User: What is the target, and where is the binding site?

Expert: It is an Hpt domain-containing protein from Mesorhizobium, possibly just one domain of it. The site is a mostly helical surface with an adjoining loop, where acidic and nonpolar side chains lie close together. Every structure and outcome here is computed, not measured.

User: The target sequence is: MVQNSIFQPVFAPSGEASGGKNMASAPIDITHLAQQTMNDAELQREVLLIFIDQLAAARREIPAAEGEDRTRLAHKLKGAARAVGAFALSDCAERLMLQPDDAQALKQLDGLADEASRFAQLLAG

The starting binder, a nanobody, is: DVQLVESGGGLVQPGGSLRLSCAASESLSYDDLLAWYRQGPGEQRELVAVIMFAGKIFYADSVKGRFTISRDNAKNMVYLLMSNLRPEDTAVYYCNRMFYYPWGQGTQVTVSS

Backbone model:
Amino acid sequence: MVQNSIFQPVFAPSGEASGGKNMASAPIDITHLAQQTMNDAELQREVLLIFIDQLAAARREIPAAEGEDRTRLAHKLKGAARAVGAFALSDCAERLMLQPDDAQALKQLDGLADEASRFAQLLAG
Amino acid sequence: DVQLVESGGGLVQPGGSLRLSCAASESLSYDDLLAWYRQGPGEQRELVAVIMFAGKIFYADSVKGRFTISRDNAKNMVYLLMSNLRPEDTAVYYCNRMFYYPWGQGTQVTVSS
């Protein structure tokens, strides 16, 4: 996946920019998520818990589906991922929606969903 | 997939009230988060109110105390009662399930003296 907003410039401010994930490389764009949840921490937690369940279902159902059913499931995942700011995952889901037999996208989707799920769990706290 | 259709918009004076309705084509019993969003002229769509299946409710600060969201799962309806309307409430209002795509057509609310 091309990560167009992955990194801050190589020269980072002194401190911690390179010591942790920057917002561009994170599995979930925290600024987007905060905006989508009205800066409400409790709502954010509820949204993240639901997203985690949706990720678990997608990881089971998408590999087991094929053709139009896989396209529909990928489309659903794309929308959910975009809503919370999981844009890398959303892009991967879109590829699979357009090419449901793309084995590389299917494998990539599992890894991205795992990464997004673990990040969401840390955020939900 | 469930289709959600918004209605009840219109032209209203400042200080007035309006009730928006959202009709679902199928049962809403499994949807944990139902929401109203709005998009003003030249603005990004923003979340206005959320109601969870269990009844927990969240509002944007700009509408707290003036708007009330409710749901009737038996009728597959979501409502937004808007009171003490202001010109800045002018927007197209959308009902949606969080994480659901695509969006419906929305219903226009215009608050003008």

Expert: Numbering runs sequentially along each chain, with no antibody scheme. Changes are always in the nanobody, and the residues it contacts are the target's. The starting design is the current lead.

User: Take leucine 33 to valine in CDR1 and phenylalanine 58 to methionine in CDR2. Leu33 rests on the target's Val47 and Ile50, and Phe58 on its Asp40, Glu42 and Leu43. Is this likely to hurt the interaction?

Expert: Yes, it is predicted to. Val33 keeps Ile50 but loses Val47, and Met58 trades Glu42 for Met38. Valine's shorter reach may contribute, though either change could be responsible.

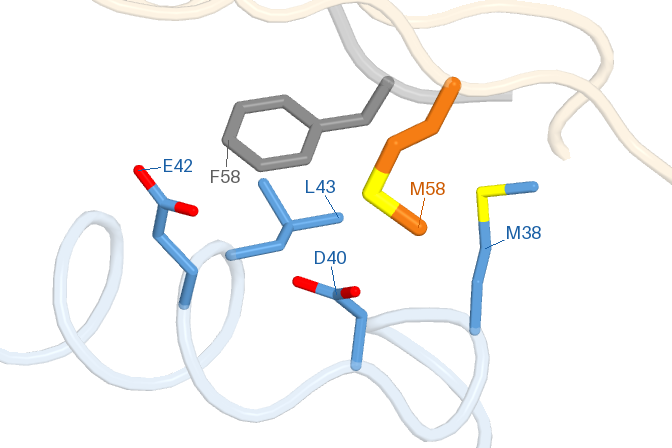
Phenylalanine 58 to methionine near target Asp40, Glu42 and Leu43, with the old side chain gray, the new one orange and target residues blue. Here and below, any dashes link polar atoms that lie close in one sampled model; the text goes by what most predictions agree on, which may be fewer bonds.

User: Next are leucine 33 to isoleucine, methionine 52 to alanine, phenylalanine 99 to tyrosine and tyrosine 101 to glutamine. Met52 touches Glu46. In CDR3, Tyr101 touches His75, and Phe99 lies among Val47, Ile50, Gln54, Ala80, Ala83 and Val84. Would this variant outcompete the current lead?

Expert: No, it is predicted to lose badly. Ile33 keeps leucine's contacts, but Ala52 loses Glu46 and Gln101 only grazes Gly79. Tyr99 hydrogen-bonds to Val47's backbone and loses Val84. A hydroxyl may suit that largely nonpolar pocket poorly.

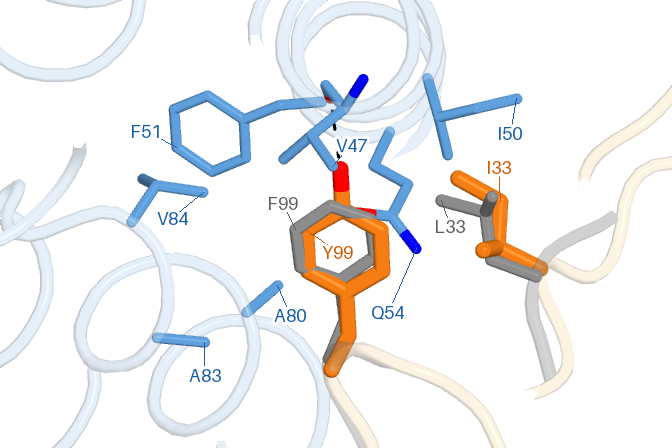
Phenylalanine 99 to tyrosine and leucine 33 to isoleucine near target Val47, Ile50 and Val84.

User: What about aspartate 32 to alanine, methionine 52 to isoleucine, phenylalanine 99 to glycine and tyrosine 101 to aspartate? Asp32 only brushes Ile50, while the others meet Glu46, the pocket and His75. Will it bind worse?

Expert: Yes, far worse by prediction, with no reliable placement on the target. Glycine has no side chain to fill the pocket, which is one plausible cause.

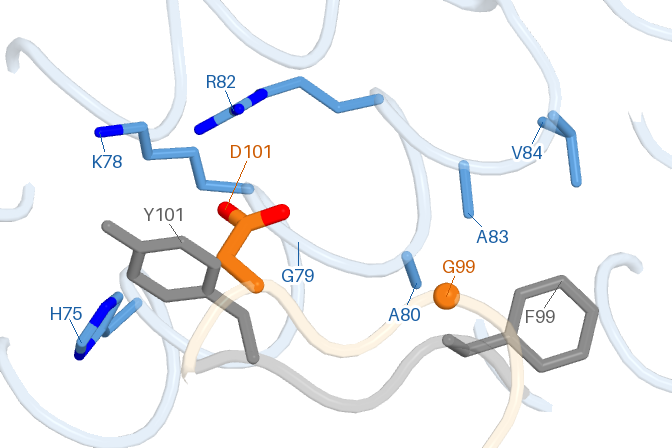
Phenylalanine 99 to glycine and tyrosine 101 to aspartate, laid onto the earlier pose near target His75, Ala80 and Val84.

User: Consider leucine 33 to tyrosine, methionine 52 to lysine, lysine 56 to asparagine and phenylalanine 99 to aspartate. Lys56 forms a salt bridge with Glu42, and the others pack on the helices. Does affinity stay intact?

Expert: No, predicted affinity drops steeply, and the binding arrangement is uncertain. Burying aspartate in a nonpolar pocket is probably costly, and asparagine cannot form a salt bridge.

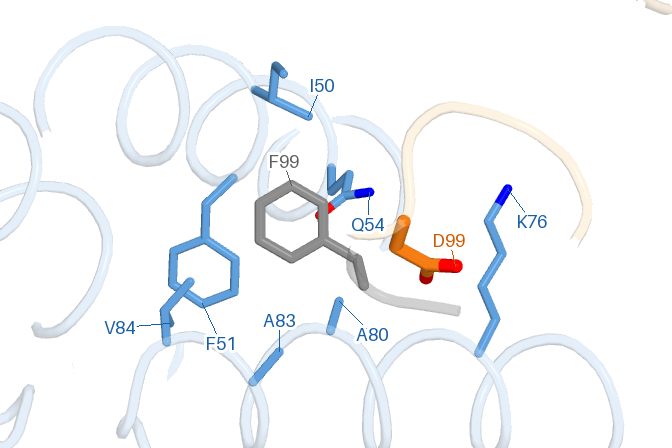
Phenylalanine 99 to aspartate near target Ile50, Phe51 and Ala80.

User: Try aspartate 32 to methionine, leucine 33 to methionine, phenylalanine 58 to histidine and tyrosine 59 to phenylalanine. The first two sit by Ile50, Phe58 covers Asp40, Glu42 and Leu43, and Tyr59 grazes Met38. How does the variant compare?

Expert: It is predicted to fall far short. No dependable complex emerges, so there are no contacts to explain why.

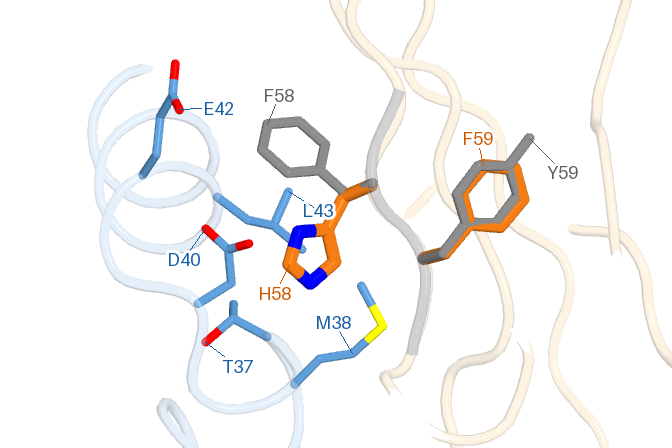
Phenylalanine 58 to histidine and tyrosine 59 to phenylalanine, laid onto the earlier pose near target Met38, Asp40 and Glu42.

User: Now valine 50 to glutamate, phenylalanine 58 to leucine, tyrosine 59 to phenylalanine and tyrosine 101 to arginine. The nanobody's Val50 and Phe58 both touch Leu43, Tyr59 skims Met38, and Tyr101 meets His75. Is this likely to hurt?

Expert: Yes, the predicted harm is large, and no convincing pose forms. Glu50 would put a negative charge against nonpolar Leu43, near an already acidic patch, which may be part of the trouble.

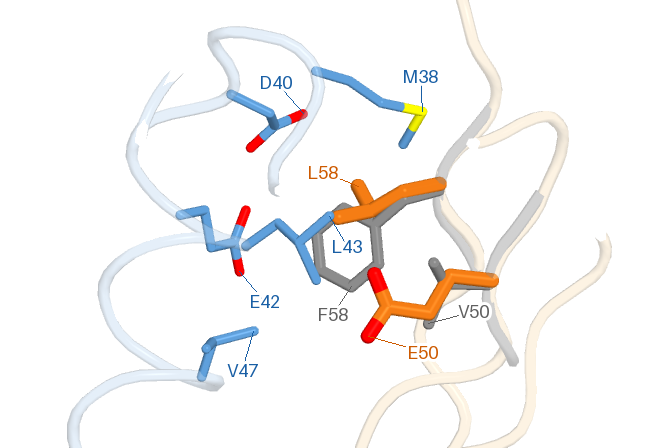
Phenylalanine 58 to leucine and valine 50 to glutamate, laid onto the earlier pose near target Asp40, Glu42 and Leu43.

User: Would valine 50 to isoleucine with lysine 56 to serine outcompete the current lead? The old residues touch Leu43 and Glu42, respectively.

Expert: No, it is expected to lose heavily, without a trustworthy pose. Serine gives up the salt bridge and isoleucine may crowd Leu43, but these effects cannot be separated.

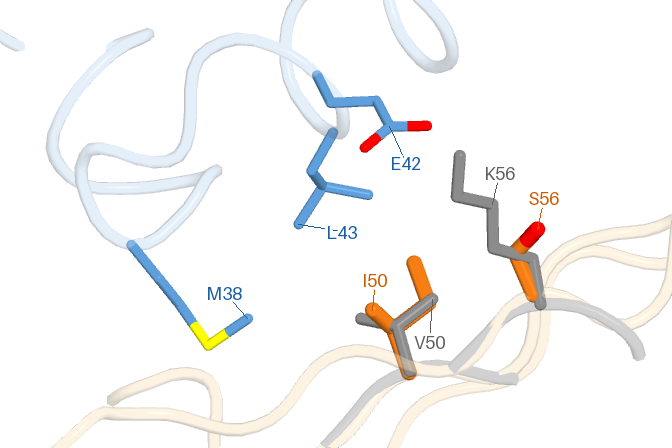
Valine 50 to isoleucine and lysine 56 to serine, laid onto the earlier pose near target Glu42 and Leu43.

User: Take methionine 52 to leucine, at Glu46, and phenylalanine 99 to leucine, in the pocket by Ile50 and Val84. Will this bind worse?

Expert: No, it is predicted to bind far better, and it becomes the current lead. Leu52 keeps Glu46. Leu99 touches Val47, Ile50, Val84 and now Phe51, while its backbone hydrogen-bonds to Gln54. A branched side chain may seat better than a flat ring, though the changes share the credit.

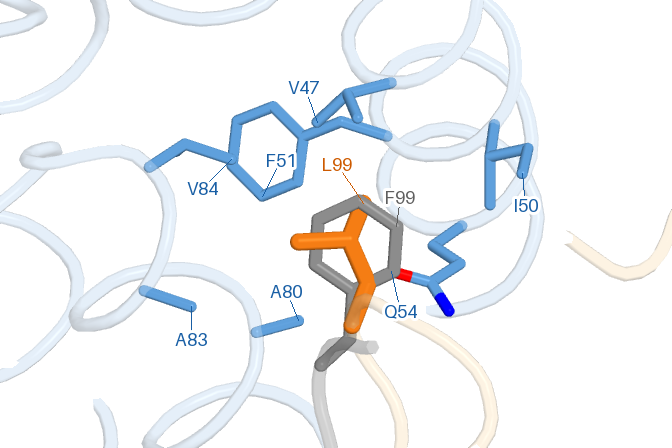
Phenylalanine 99 to leucine among target Val47, Ile50, Phe51 and Val84.

User: Next come leucine 52 to proline and tyrosine 101 to valine. Leu52 touches Glu46, and Tyr101 now both packs against and hydrogen-bonds to His75. Does affinity stay intact?

Expert: Predicted affinity actually rises, so both changes carry forward. Pro52 has no lasting contact, Val101 still touches His75 without the hydrogen bond, and Leu99 gains Ala80. CDR3 may settle more snugly, but the contacts explain the gain only partly.

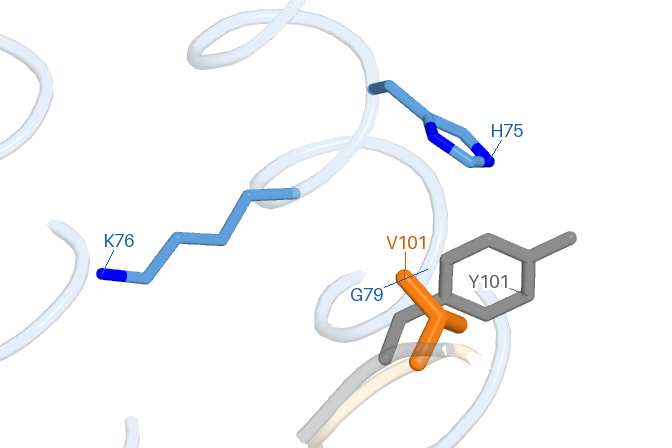
Tyrosine 101 to valine near target His75, Lys76 and Gly79.

User: How does tyrosine 59 to tryptophan with leucine 99 to alanine compare? Tyr59 grazes Met38, and Leu99 fills the pocket.

Expert: It falls far short in prediction. Trp59 still only grazes Met38. Ala99 keeps the backbone bond to Gln54 but loses its packing, so the emptied pocket is the likelier cause.

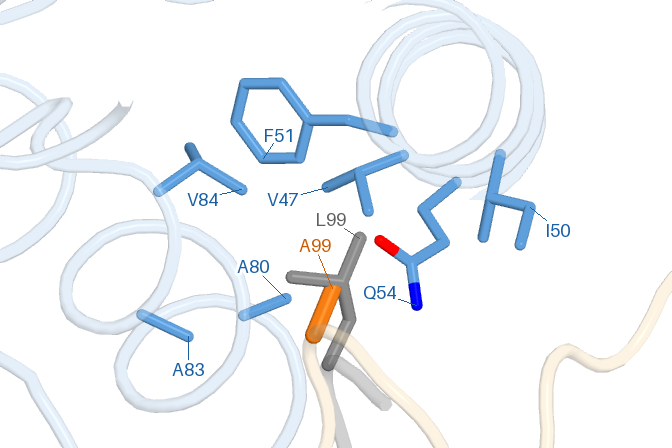
Leucine 99 to alanine among target Ile50, Phe51, Gln54 and Val84.

User: Consider aspartate 31 to serine, leucine 33 to glycine, phenylalanine 58 to methionine and leucine 99 to phenylalanine. Asp31 brushes Ile50, and Leu33 now spans Glu46, Val47 and Ile50. Phe58 covers Asp40, Glu42 and Leu43, and Leu99 holds the pocket. Is this likely to hurt?

Expert: Yes, severely, according to the prediction. Ser31 and Gly33 make no stable contact, Phe99 reaches just Val47 and Val84, and Met58 trades Glu42 for Met38. The Lys56 salt bridge also goes. New backbone bonds from CDR2 to Glu46 apparently cannot offset these losses.

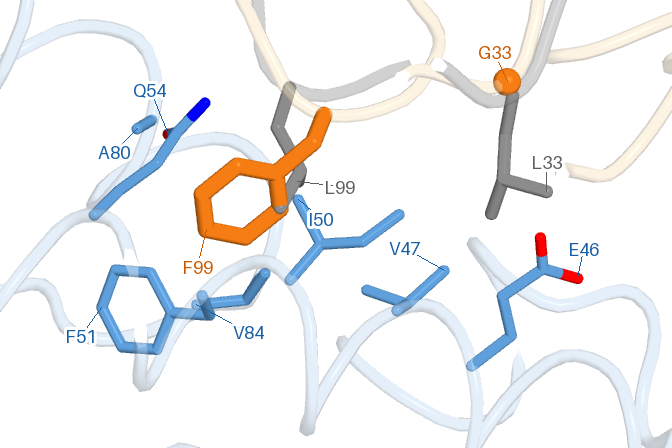
Leucine 99 to phenylalanine and leucine 33 to glycine near target Val47, Ile50 and Val84.

User: Would lysine 56 to arginine with phenylalanine 58 to leucine outcompete the current lead? Lys56 pairs with Glu42, and Phe58 lies over Asp40, Glu42 and Leu43.

Expert: No, it is predicted to lose. Arg56 bridges to both Asp40 and Glu42, while Leu58 trades Glu42 for Met38, as methionine does. That shift may matter, and an added salt bridge evidently guarantees nothing.

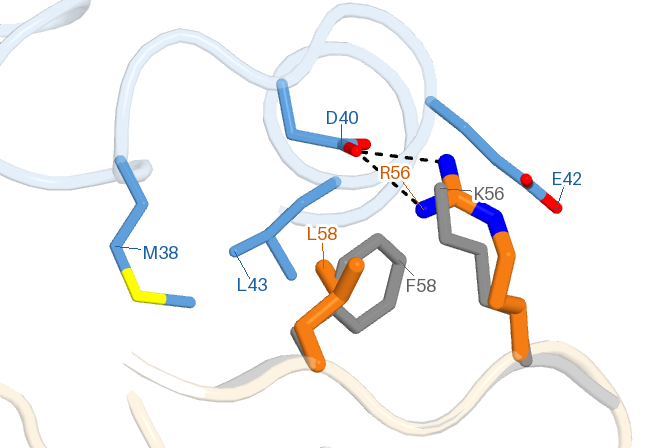
Phenylalanine 58 to leucine and lysine 56 to arginine near target Asp40 and Glu42, with the old binder laid onto the new pose.

User: Now proline 52 to leucine, phenylalanine 53 to serine, phenylalanine 58 to lysine and leucine 99 to isoleucine. Pro52 and Phe53 make no regular contact, Phe58 lies on the acidic patch, and Leu99 is in the pocket. Will it bind worse?

Expert: No, better by prediction, making it the current lead. Leu52 touches Glu42, Leu43 and Glu46. Ser53 hydrogen-bonds to Glu46 through backbone and side chain, and Lys58 forms salt bridges with Asp40 and Glu42. Ile99 meets Ile50, Phe51, Ala80 and Ala83. CDR2 plausibly complements the acids better, though no change is isolated.

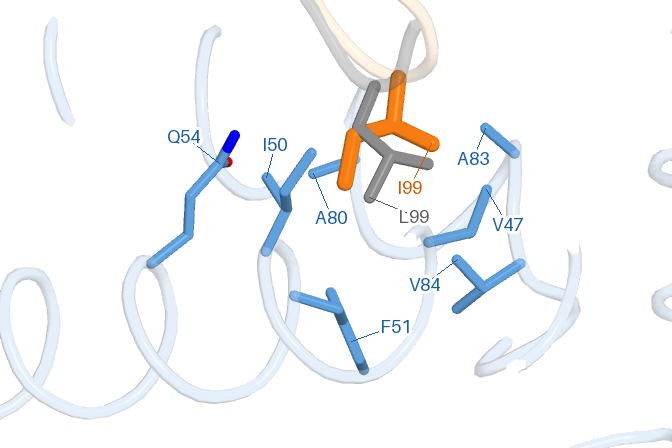
Leucine 99 to isoleucine among target Ile50, Phe51, Ala80 and Ala83, with the old binder laid onto the new pose.

User: Do leucine 52 to tyrosine and valine 101 to histidine leave affinity intact? Leu52 rests on Glu42, Leu43 and Glu46, and Val101 on His75 and Gly79.

Expert: No, predicted affinity falls sharply. Both keep their contacts and add hydrogen bonds, Tyr52 to Asp40 and His101 to His75. However, Lys58 loses its bridge to Glu42 and Ile99 loses Ala80, so the larger rings may displace their neighbors.

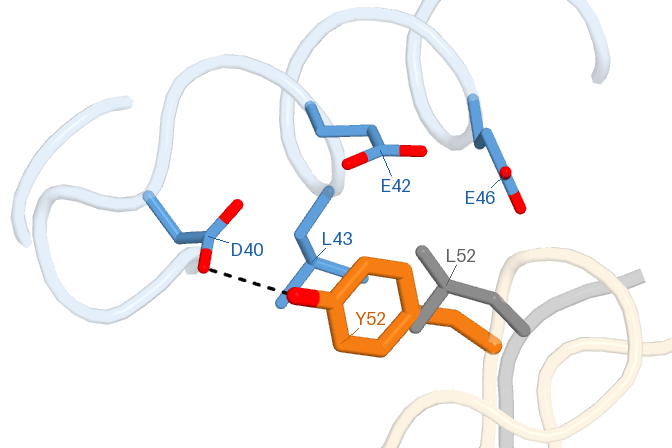
Leucine 52 to tyrosine near target Asp40, Glu42, Leu43 and Glu46.

User: How does isoleucine 99 to leucine with tyrosine 100 to alanine compare? Ile99 occupies the pocket, and Tyr100 leans on Lys76.

Expert: Its predicted affinity closely matches that of the current lead, which stays. Leu99 keeps Ile50 and Phe51, exchanging Ala80 and Ala83 for Val47 and Val84, while Ala100 loses Lys76. Either branched residue seems to fit, and the Lys76 contact looks dispensable, unless the effects cancel.

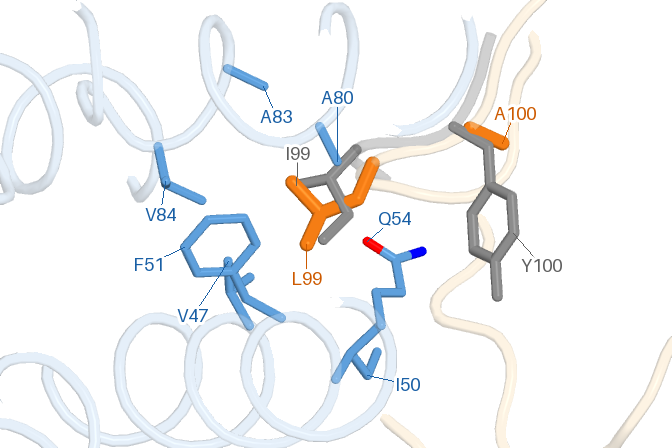
Isoleucine 99 to leucine and tyrosine 100 to alanine, with target Val47, Ile50, Phe51 and Val84.

User: Take valine 50 to isoleucine, serine 53 to proline, lysine 58 to leucine and tyrosine 59 to tryptophan. Val50 touches Leu43, Ser53 bonds to Glu46, Lys58 pairs with Asp40 and Glu42, and Tyr59 skims Met38. Is this likely to hurt?

Expert: Yes, a large loss is predicted. Contacts at nanobody positions 50 and 59 persist, but Pro53 merely rests on Glu46, and Leu58 on Asp40 and Leu43. Proline cannot donate hydrogen bonds and leucine has no charge, which probably costs more than a new Lys56 bridge to Asp40 returns.

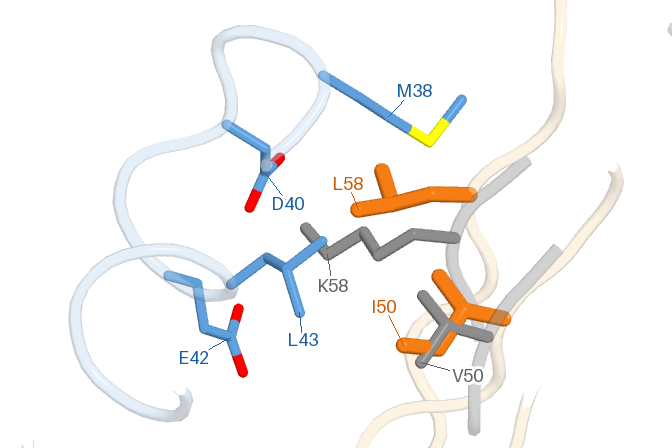
Lysine 58 to leucine and valine 50 to isoleucine near target Asp40, Glu42 and Leu43.

User: Would leucine 33 to asparagine with leucine 52 to methionine outcompete the current lead? Leu33 covers Glu46, Val47 and Ile50, and Leu52 covers Glu42, Leu43 and Glu46.

Expert: No, it is predicted to lose by a wide margin. Met52 keeps the same partners, but Asn33 only brushes Glu46 and Ile50, and CDR3 loses His75, Lys76 and Ala80. Polar asparagine is probably a poor substitute on that nonpolar ridge.

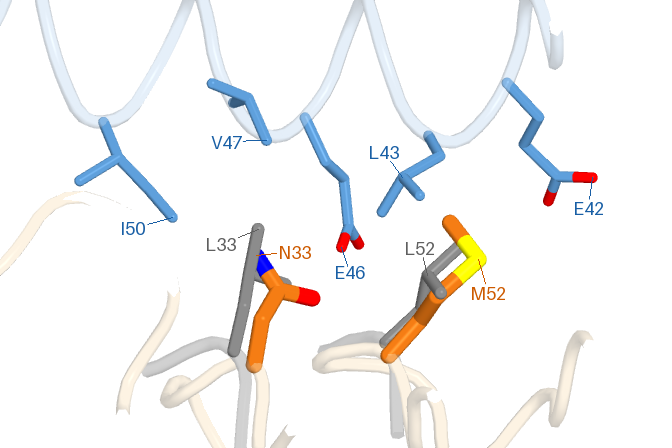
Leucine 52 to methionine and leucine 33 to asparagine near target Leu43, Glu46, Val47 and Ile50.

User: Which design is best overall?

Expert: The current lead, which differs from the start by methionine 52 to leucine, phenylalanine 53 to serine, phenylalanine 58 to lysine, phenylalanine 99 to isoleucine and tyrosine 101 to valine. It is predicted to bind far better than the start, with a confidently modelled interface.

Its sequence is: DVQLVESGGGLVQPGGSLRLSCAASESLSYDDLLAWYRQGPGEQRELVAVILSAGKIKYADSVKGRFTISRDNAKNMVYLLMSNLRPEDTAVYYCNRMIYVPWGQGTQVTVSS

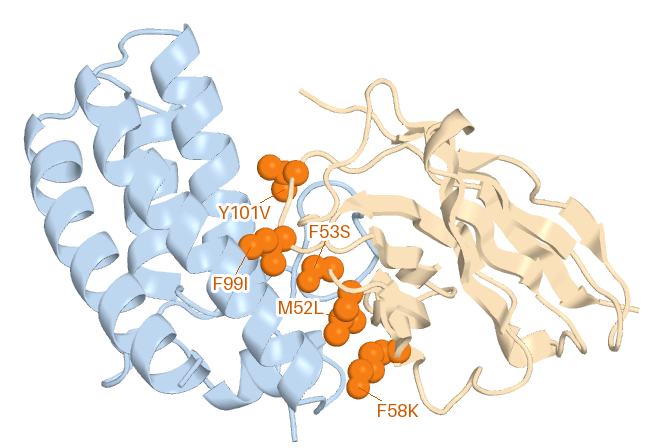
The final complex, with the target pale blue, the nanobody pale orange and side chains that differ from the start as orange spheres.

User: What does this target want from a binder?

Expert: The predictions favor nonpolar packing on the helices alongside polar partners for the acids. Nanobody position 99 does best with leucine or isoleucine in the pocket by the target's Ile50 and Phe51. Leu33 covers the target's Val47 and Ile50, and every variant replacing it fares worse. The nanobody's Val50, Leu52 and Met98 gather around Leu43, although proline is also tolerated at 52. Its Leu47 meets Met38, and compact Val101 suits His75 and Gly79.

On the acidic side, the favored design has Lys56 and Lys58 facing Asp40 and Glu42, and Ser53 donating hydrogen bonds to Glu46.

The predictions argue against tiny, charged or aromatic residues at 99, uncharged residues at 56, leucine or methionine at 58, and enlarging position 50. Because the changes come in groups, each of these preferences is an inference.